The target is a bacterial glutaredoxin.

Target sequence: MINNNSAIIVYSTSWCGPCASAKRLLKEKGFSFDEVDIEENGMTREDLYEKTGGRTVPQIVVDGKTIGGYNNLLELESDGMLIV

Starting antibody Fv, with VH and VL each numbered sequentially: VH: DVQLQESGPSLVKPSQTLSLTCSVTGDPSPYRARSWIRKFPGNRLEYMGFVFNPQFKGYNPSLKSRISITRDTSKNQYYLDLNSVTTEDTATYYCANPNLGYWGQGTLVTVSA VL: DIVLTQSPATLSVTPGNSVSLSCRASQSVRNYLHWYQQKSHESPRLLIKYASTLESGIPSRFSGSGSGTDFTLSINSVETEDFGMYFCQQGITSILTFGGGTKLEIK

All structures and binding effects here are model predictions, and experiments might show something different.

The first mutant pairs VH p.Tyr31Arg with VL p.Ser94Gly and is predicted to bind about as tightly as the starting design. Position 31 in CDR-H1 only grazes the target's Asn72 and Glu75, whether it holds tyrosine or arginine. In CDR-L3, glycine gives up the hydrogen bond from Ser94 to the backbone of target Met1. Either both substitutions matter little here or their effects offset each other. The starting design remains the current lead.

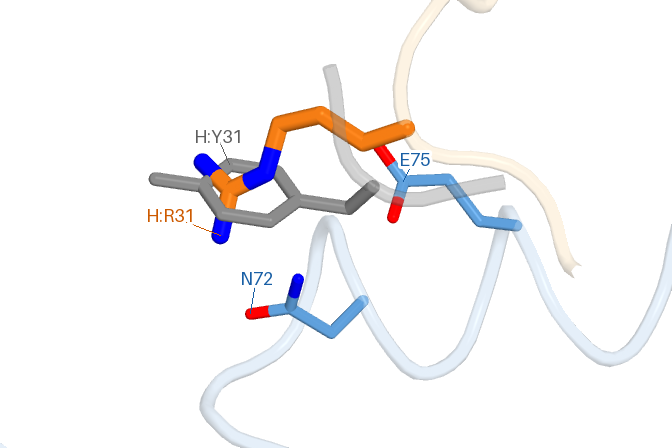
VH p.Tyr31Arg near target Asn72 and Glu75, with the old side chain in gray, the new one in orange and target residues in blue. Each close-up shows one of several predicted models, with close polar atoms joined by dashes; the text goes by what most predictions agree on, which may be fewer bonds.

Upon VL p.Tyr32Asn and p.Ile92Tyr, the complex is predicted to form less readily. Tyr32 in CDR-L1 and Ile92 in CDR-L3 both rest against the target's Ile83. Tyr92 preserves that contact, but the small, polar Asn32 hardly reaches it, and VH Arg32 loses its hydrogen bond to target Ser78. Poorer cover for the hydrophobic Ile83 is a plausible cause, although neither substitution is tested alone. Both are dropped.

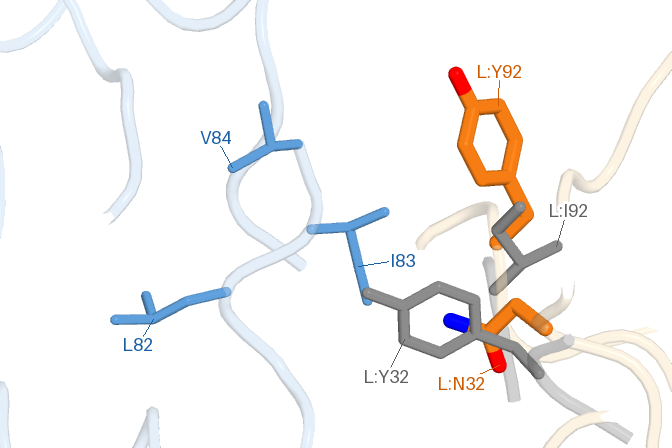
VL p.Tyr32Asn and p.Ile92Tyr beside target Leu82, Ile83 and Val84.

VH p.Gln55Asn seems to hurt predicted binding. From CDR-H2, Gln55 hydrogen-bonds to the backbone of target Thr52 and Thr66 and lies against Thr66. Asparagine has the same amide on a side chain one carbon shorter, and it merely brushes Lys65 and Thr66, which suggests that reach matters. VH Phe56 also comes away from target Lys65, while VL Ser94 gains packing on Met1. Glutamine stays.

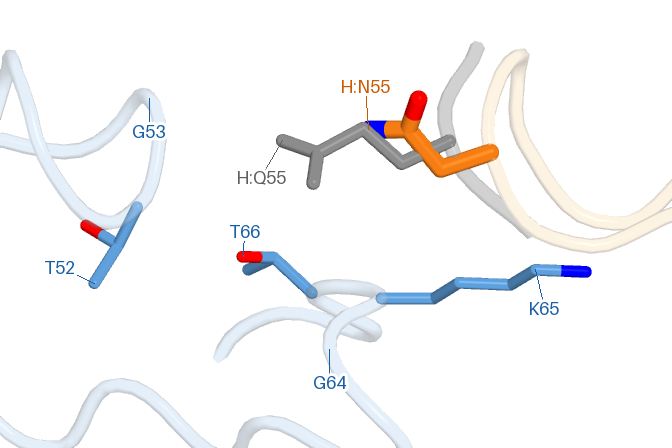
VH p.Gln55Asn with target Thr52, Lys65 and Thr66.

Together, VH p.Ser29Ala and p.Ala33Val likely make the antibody a tighter binder than the current lead. Both lie in CDR-H1, facing a target helix. Ala29 settles against Glu75, which serine only skimmed. Val33 keeps the backbone hydrogen bond to target Asp79 and adds side-chain packing on it. The closer fit may outweigh a lost contact between VH Phe56 and target Lys65, though the credit cannot be divided between the substitutions. This mutant becomes the current lead.

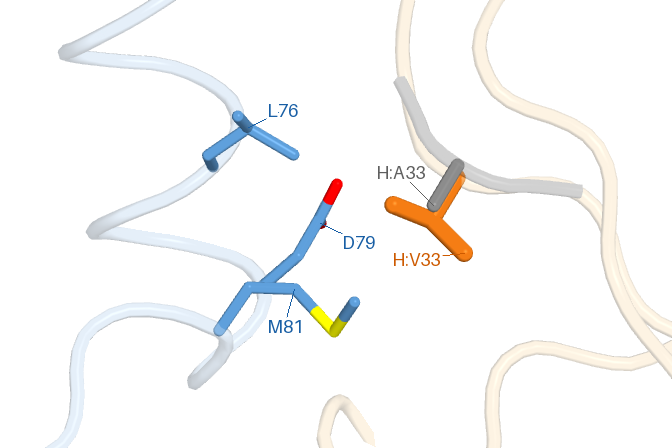
VH p.Ala33Val with target Leu76, Asp79 and Met81.

When VH p.Gln55Asn is introduced into this new background, the modelled complex forms far less readily. Again the hydrogen bonds to the backbone of target Thr52 and Thr66 disappear, as does the packing on Thr66, and again VL Ser94 gains contact with Met1. Seeing the same loss in both backgrounds strengthens the inference that the amide needs glutamine's length. The substitution is discarded.

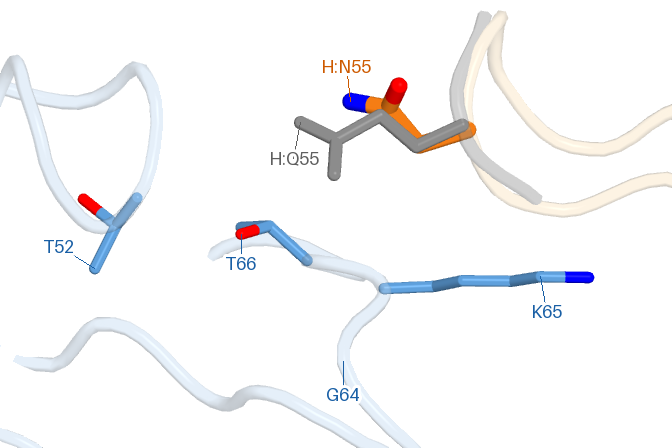
VH p.Gln55Asn near target Thr52, Gly64, Lys65 and Thr66.

The VH p.Tyr31Ile change appears to weaken predicted binding. Tyr31 lies at the fringe of target Asn72 and Glu75, and isoleucine makes no lasting contact. Elsewhere in VH, Asn97 loses a hydrogen bond to target Asp79, Gln55 stops packing on Thr66, and Phe56 trades Met81 for Lys65. These scattered effects suggest that position 31 influences how the binder sits. Tyrosine is retained.

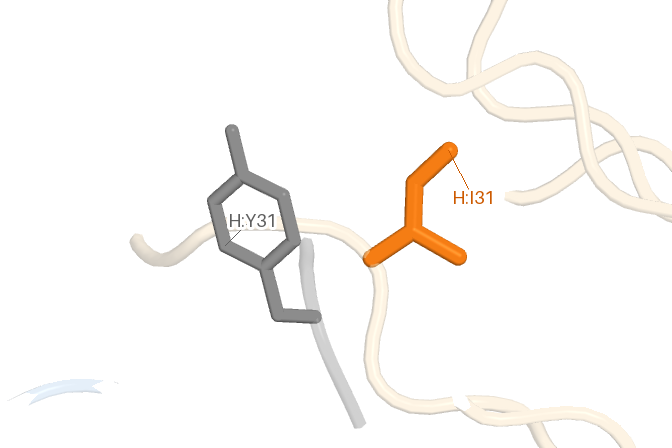
VH p.Tyr31Ile, with the previous binder laid onto the new pose and no target residue close enough to be drawn.

VH p.Arg32Phe is expected to give a tighter binder than the current lead. Arg32 in CDR-H1 forms a salt bridge with target Asp79 and a hydrogen bond to Ser78. Phenylalanine surrenders both, but lies against Glu75 and Asp79 and hydrogen-bonds to Asp79 through its backbone. Neighbouring VH Val33 now reaches target Met81 too. Exposed salt bridges often contribute little because water competes for the charges, so a ring covering the helix may be worth more, even beside acidic residues. Phe32 is carried forward.

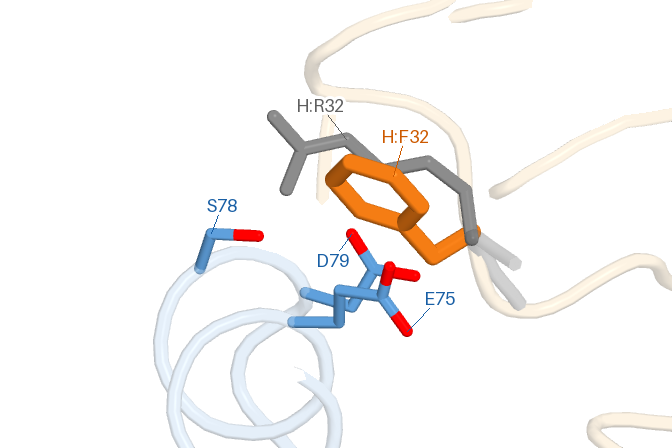
VH p.Arg32Phe with target Glu75, Ser78 and Asp79.

With VH p.Val33Met, the complex is predicted to form much less readily. Methionine reproduces valine's contacts with target Asp79 and Met81, but its neighbours suffer: VH Phe32 stops packing on Asp79, and VH Phe50 and Phe56 both leave Met81. The longer side chain probably crowds a space that valine fills well. Val33 stays.

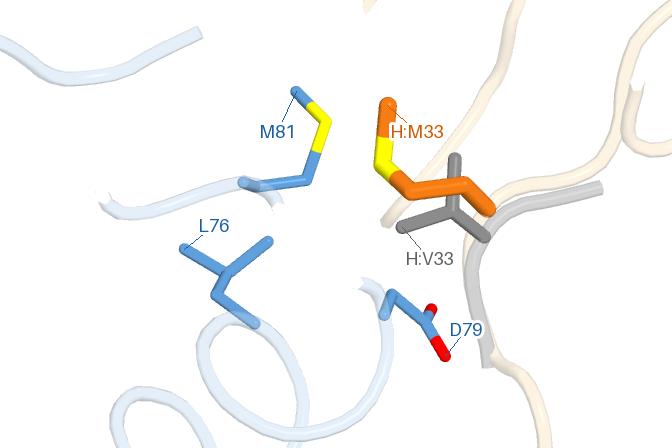
VH p.Val33Met with target Leu76, Asp79 and Met81.

On its own, VH p.Tyr31Arg seems to hurt badly in the predictions. Tyr31 now just brushes target Asp79, and arginine finds no stable partner despite the acidic helix nearby. The contacts do not explain so large a loss. The same substitution was tolerated in the starting design alongside VL p.Ser94Gly, so its effect evidently depends on context. The current lead is unchanged.

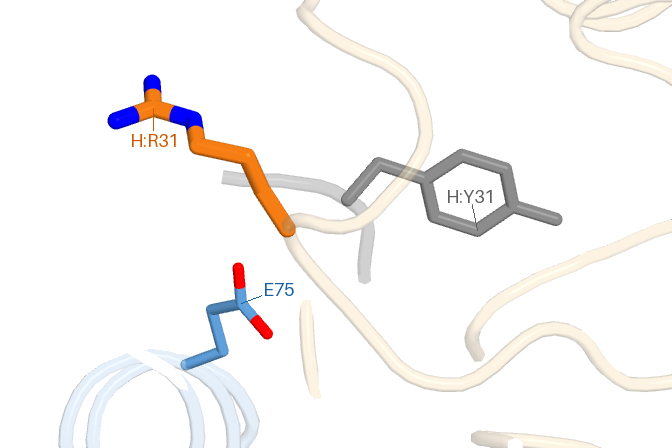
VH p.Tyr31Arg near target Glu75, with the previous binder laid onto the new pose.

VH p.Phe52Leu likely makes the antibody a far looser binder than the current lead. At this CDR-H2 position, leucine touches the same target residues as phenylalanine: Ile67, Asn72, Glu75 and Leu76. However, VH Phe32 loses its packing on Asp79, Val33 its backbone hydrogen bond to Asp79, and Gln55 its bond to Thr52. The broad ring, lying between a target strand and helix, may set the position of both binder loops. Phe52 is kept.

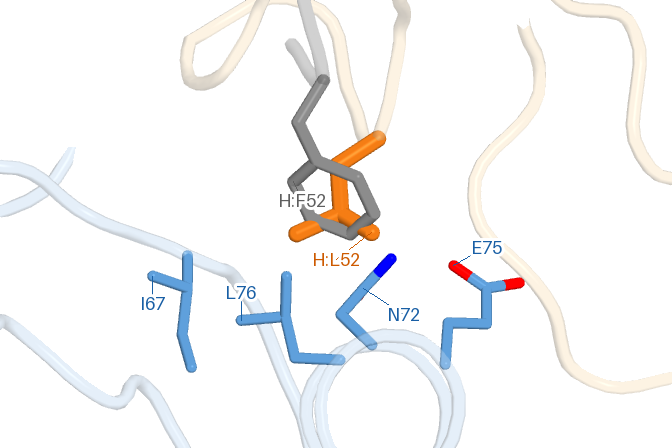
VH p.Phe52Leu with target Ile67, Asn72, Glu75 and Leu76.

Upon VH p.Phe56Met and p.Asn99Trp, the complex is expected to form far less readily. In the current lead, Phe56 in CDR-H2 nestles among target Lys65, Ile67, Leu76 and Met81, while Asn99 in CDR-H3 lightly touches Met1, Asp79 and Gly80. The mutant cannot be placed reliably on the target, so its contacts are unknown. Losing the ring at 56, adding bulk at 99, or both could be responsible. Neither substitution is adopted.

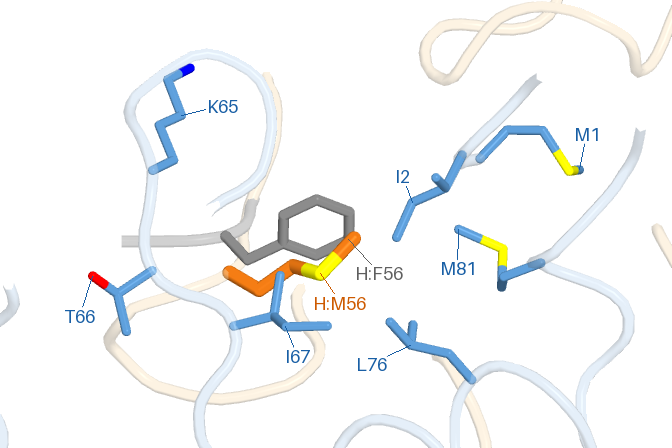
VH p.Phe56Met with target Lys65, Ile67, Leu76 and Met81.

The VH p.Val33Pro change looks very damaging to modelled binding. Valine hydrogen-bonds through its backbone to target Asp79 and fits against Asp79 and Met81, whereas proline holds no consistent contact. Proline lacks a backbone NH and restricts loop shape, and either property could undo this arrangement. Valine remains.

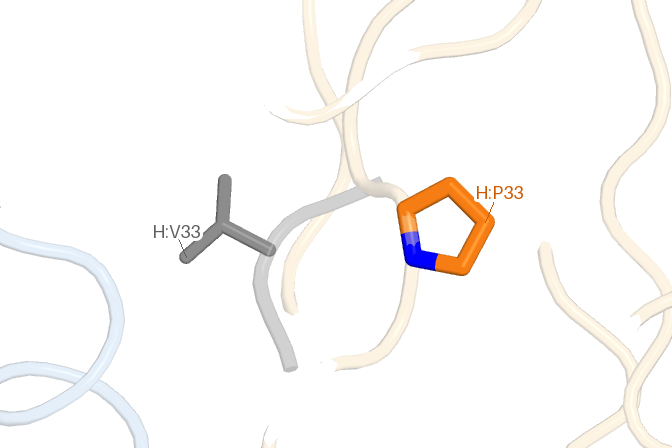
VH p.Val33Pro, with the previous binder laid onto the new pose and no target residue near enough to be shown.

VL p.Ser94Ala is predicted to yield a much looser binder than the current lead. Removing the hydroxyl replaces a hydrogen bond to the backbone of target Met1 with simple packing, and VH Phe32 no longer packs on Asp79. The bond may help hold the binder in position. Yet glycine also lacked it in the first mutant without a net penalty, so the bond alone is an incomplete explanation. Ser94 is retained.

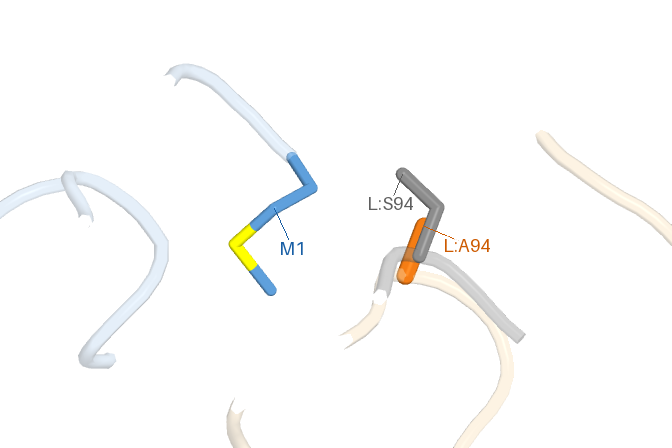
VL p.Ser94Ala beside target Met1.

With VH p.Phe56Tyr, the modelled complex forms more readily. The ring still packs on target Lys65, Ile67 and Leu76, though no longer on Met81, and the added hydroxyl allows a hydrogen bond to the backbone of Met1. Next door, VH Lys57 gains a backbone hydrogen bond to target Lys65. Tyrosine appears to suit a hydrophobic patch with a polar partner at its rim. This mutant becomes the current lead.

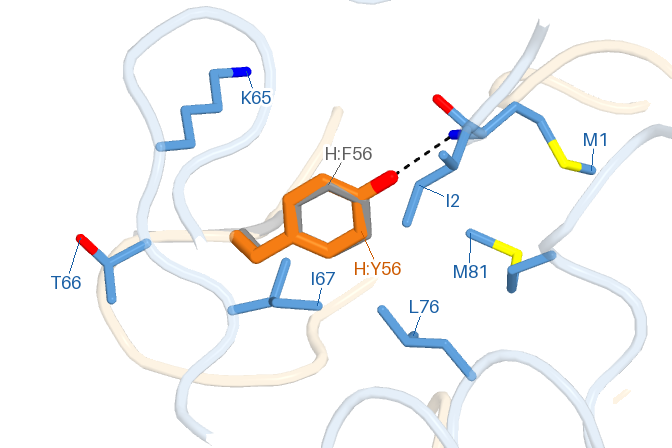
VH p.Phe56Tyr with target Met1, Lys65, Ile67, Leu76 and Met81.

VH p.Gln55Glu seems to hurt predicted affinity severely. Glutamate matches glutamine in length, yet it loses the hydrogen bonds to target Thr52 and Thr66 and only skims Lys65 and Thr66. VH Tyr56 also loses its bond to target Met1. A carboxylate cannot donate hydrogen bonds to backbone carbonyls as an amide can. Taken with the asparagine mutants, this suggests that the site needs both reach and a donor. Gln55 stays.

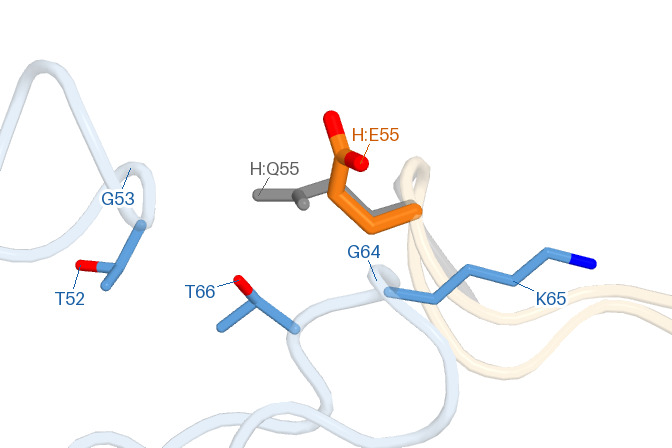
VH p.Gln55Glu with target Thr52, Lys65 and Thr66.

Combining VH p.Tyr56Phe with p.Asn97Lys likely makes the antibody a far looser binder than the current lead. Asn97 in CDR-H3 hydrogen-bonds to target Asp79, but lysine scarcely touches it despite the complementary charge. Phe56 lacks the bond to Met1 and packs only on Leu76. The reversion removes an earlier gain, and since Phe56 made broader contacts in previous leads, lysine may also disturb the fit. Both substitutions are set aside.

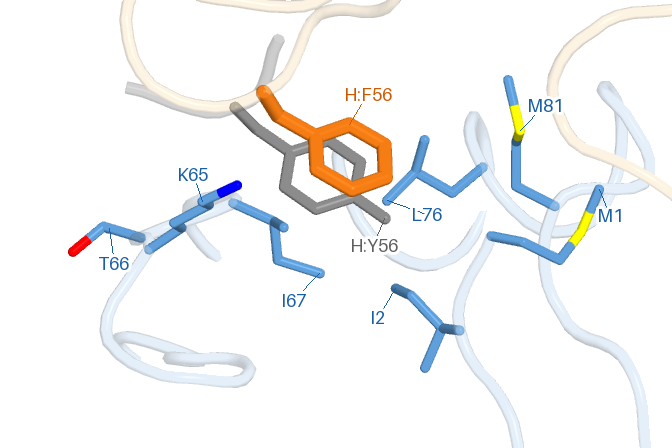
VH p.Tyr56Phe with target Met1, Lys65, Ile67 and Leu76.

Upon VH p.Leu100Tyr, the complex is predicted to form much less readily. Like leucine, tyrosine at this CDR-H3 position packs on target Asp79, and it adds hydrogen bonds to the backbone of Ser78 and Gly80. Meanwhile, VL Tyr32 loses its bond to the backbone of target Val84. The larger ring may shift the binder, though the contacts hardly account for the size of the loss. Leu100 is kept.

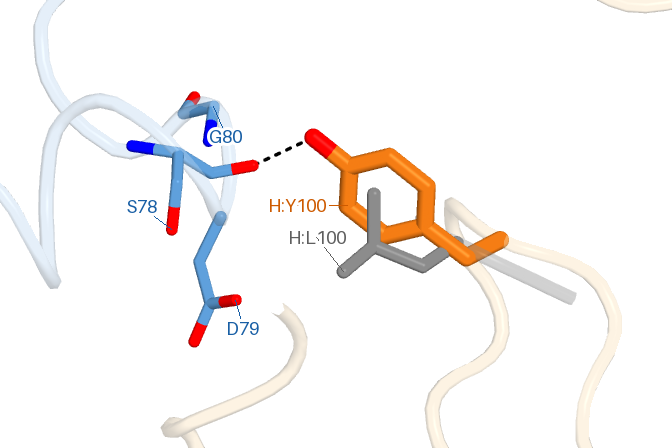
VH p.Leu100Tyr with target Ser78, Asp79 and Gly80.

The best design carries VH p.Ser29Ala, p.Arg32Phe, p.Ala33Val and p.Phe56Tyr, with VL unchanged. Its interface is modelled with confidence, and it is predicted to bind far better than the starting design.

Final sequence: VH: DVQLQESGPSLVKPSQTLSLTCSVTGDPAPYFVRSWIRKFPGNRLEYMGFVFNPQYKGYNPSLKSRISITRDTSKNQYYLDLNSVTTEDTATYYCANPNLGYWGQGTLVTVSA VL: DIVLTQSPATLSVTPGNSVSLSCRASQSVRNYLHWYQQKSHESPRLLIKYASTLESGIPSRFSGSGSGTDFTLSINSVETEDFGMYFCQQGITSILTFGGGTKLEIK

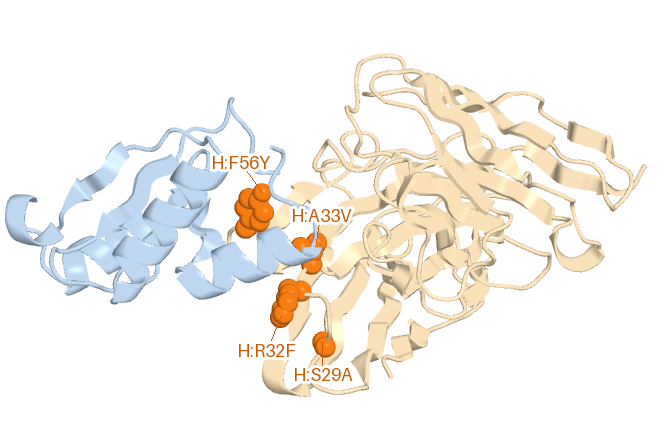
The whole final complex, with the target in pale blue, the binder in pale orange and side chains that differ from the start as orange spheres.

Against this glutaredoxin, the predictions favor close packing along the helix bearing Glu75, Leu76 and Asp79. That means phenylalanine at VH 32 and a compact valine at VH 33, which came with alanine at VH 29. Their backbone hydrogen bonds to target Asp79 are joined by a bond from VH Asn97 and packing from VH Leu100. The hydrophobic surface of target Ile67, Leu76 and Met81 suits the rings of VH Phe50, Phe52 and Tyr56, with the tyrosine also bonding to Met1. Along the target strand at Lys65 to Ile67, the favored design offers hydrogen bonds from VH Asn53, the backbone of Lys57 and especially Gln55, whose length and neutral amide both appear necessary. VL holds the target's ends, with Tyr32 and Ile92 on Ile83, Arg30 and Tyr32 bonded to Val84, and Ser94 bonded to Met1.

The predictions discourage methionine or proline at VH 33, leucine at VH 52, a shorter or acidic residue at VH 55, tyrosine at VH 100 and alanine at VL 94. They also favor keeping VH Tyr31, despite its slight contact. Adding positive charge near the acidic helix brings no predicted gain in these mutants, and a new hydrogen bond seems most useful when the surrounding fit survives.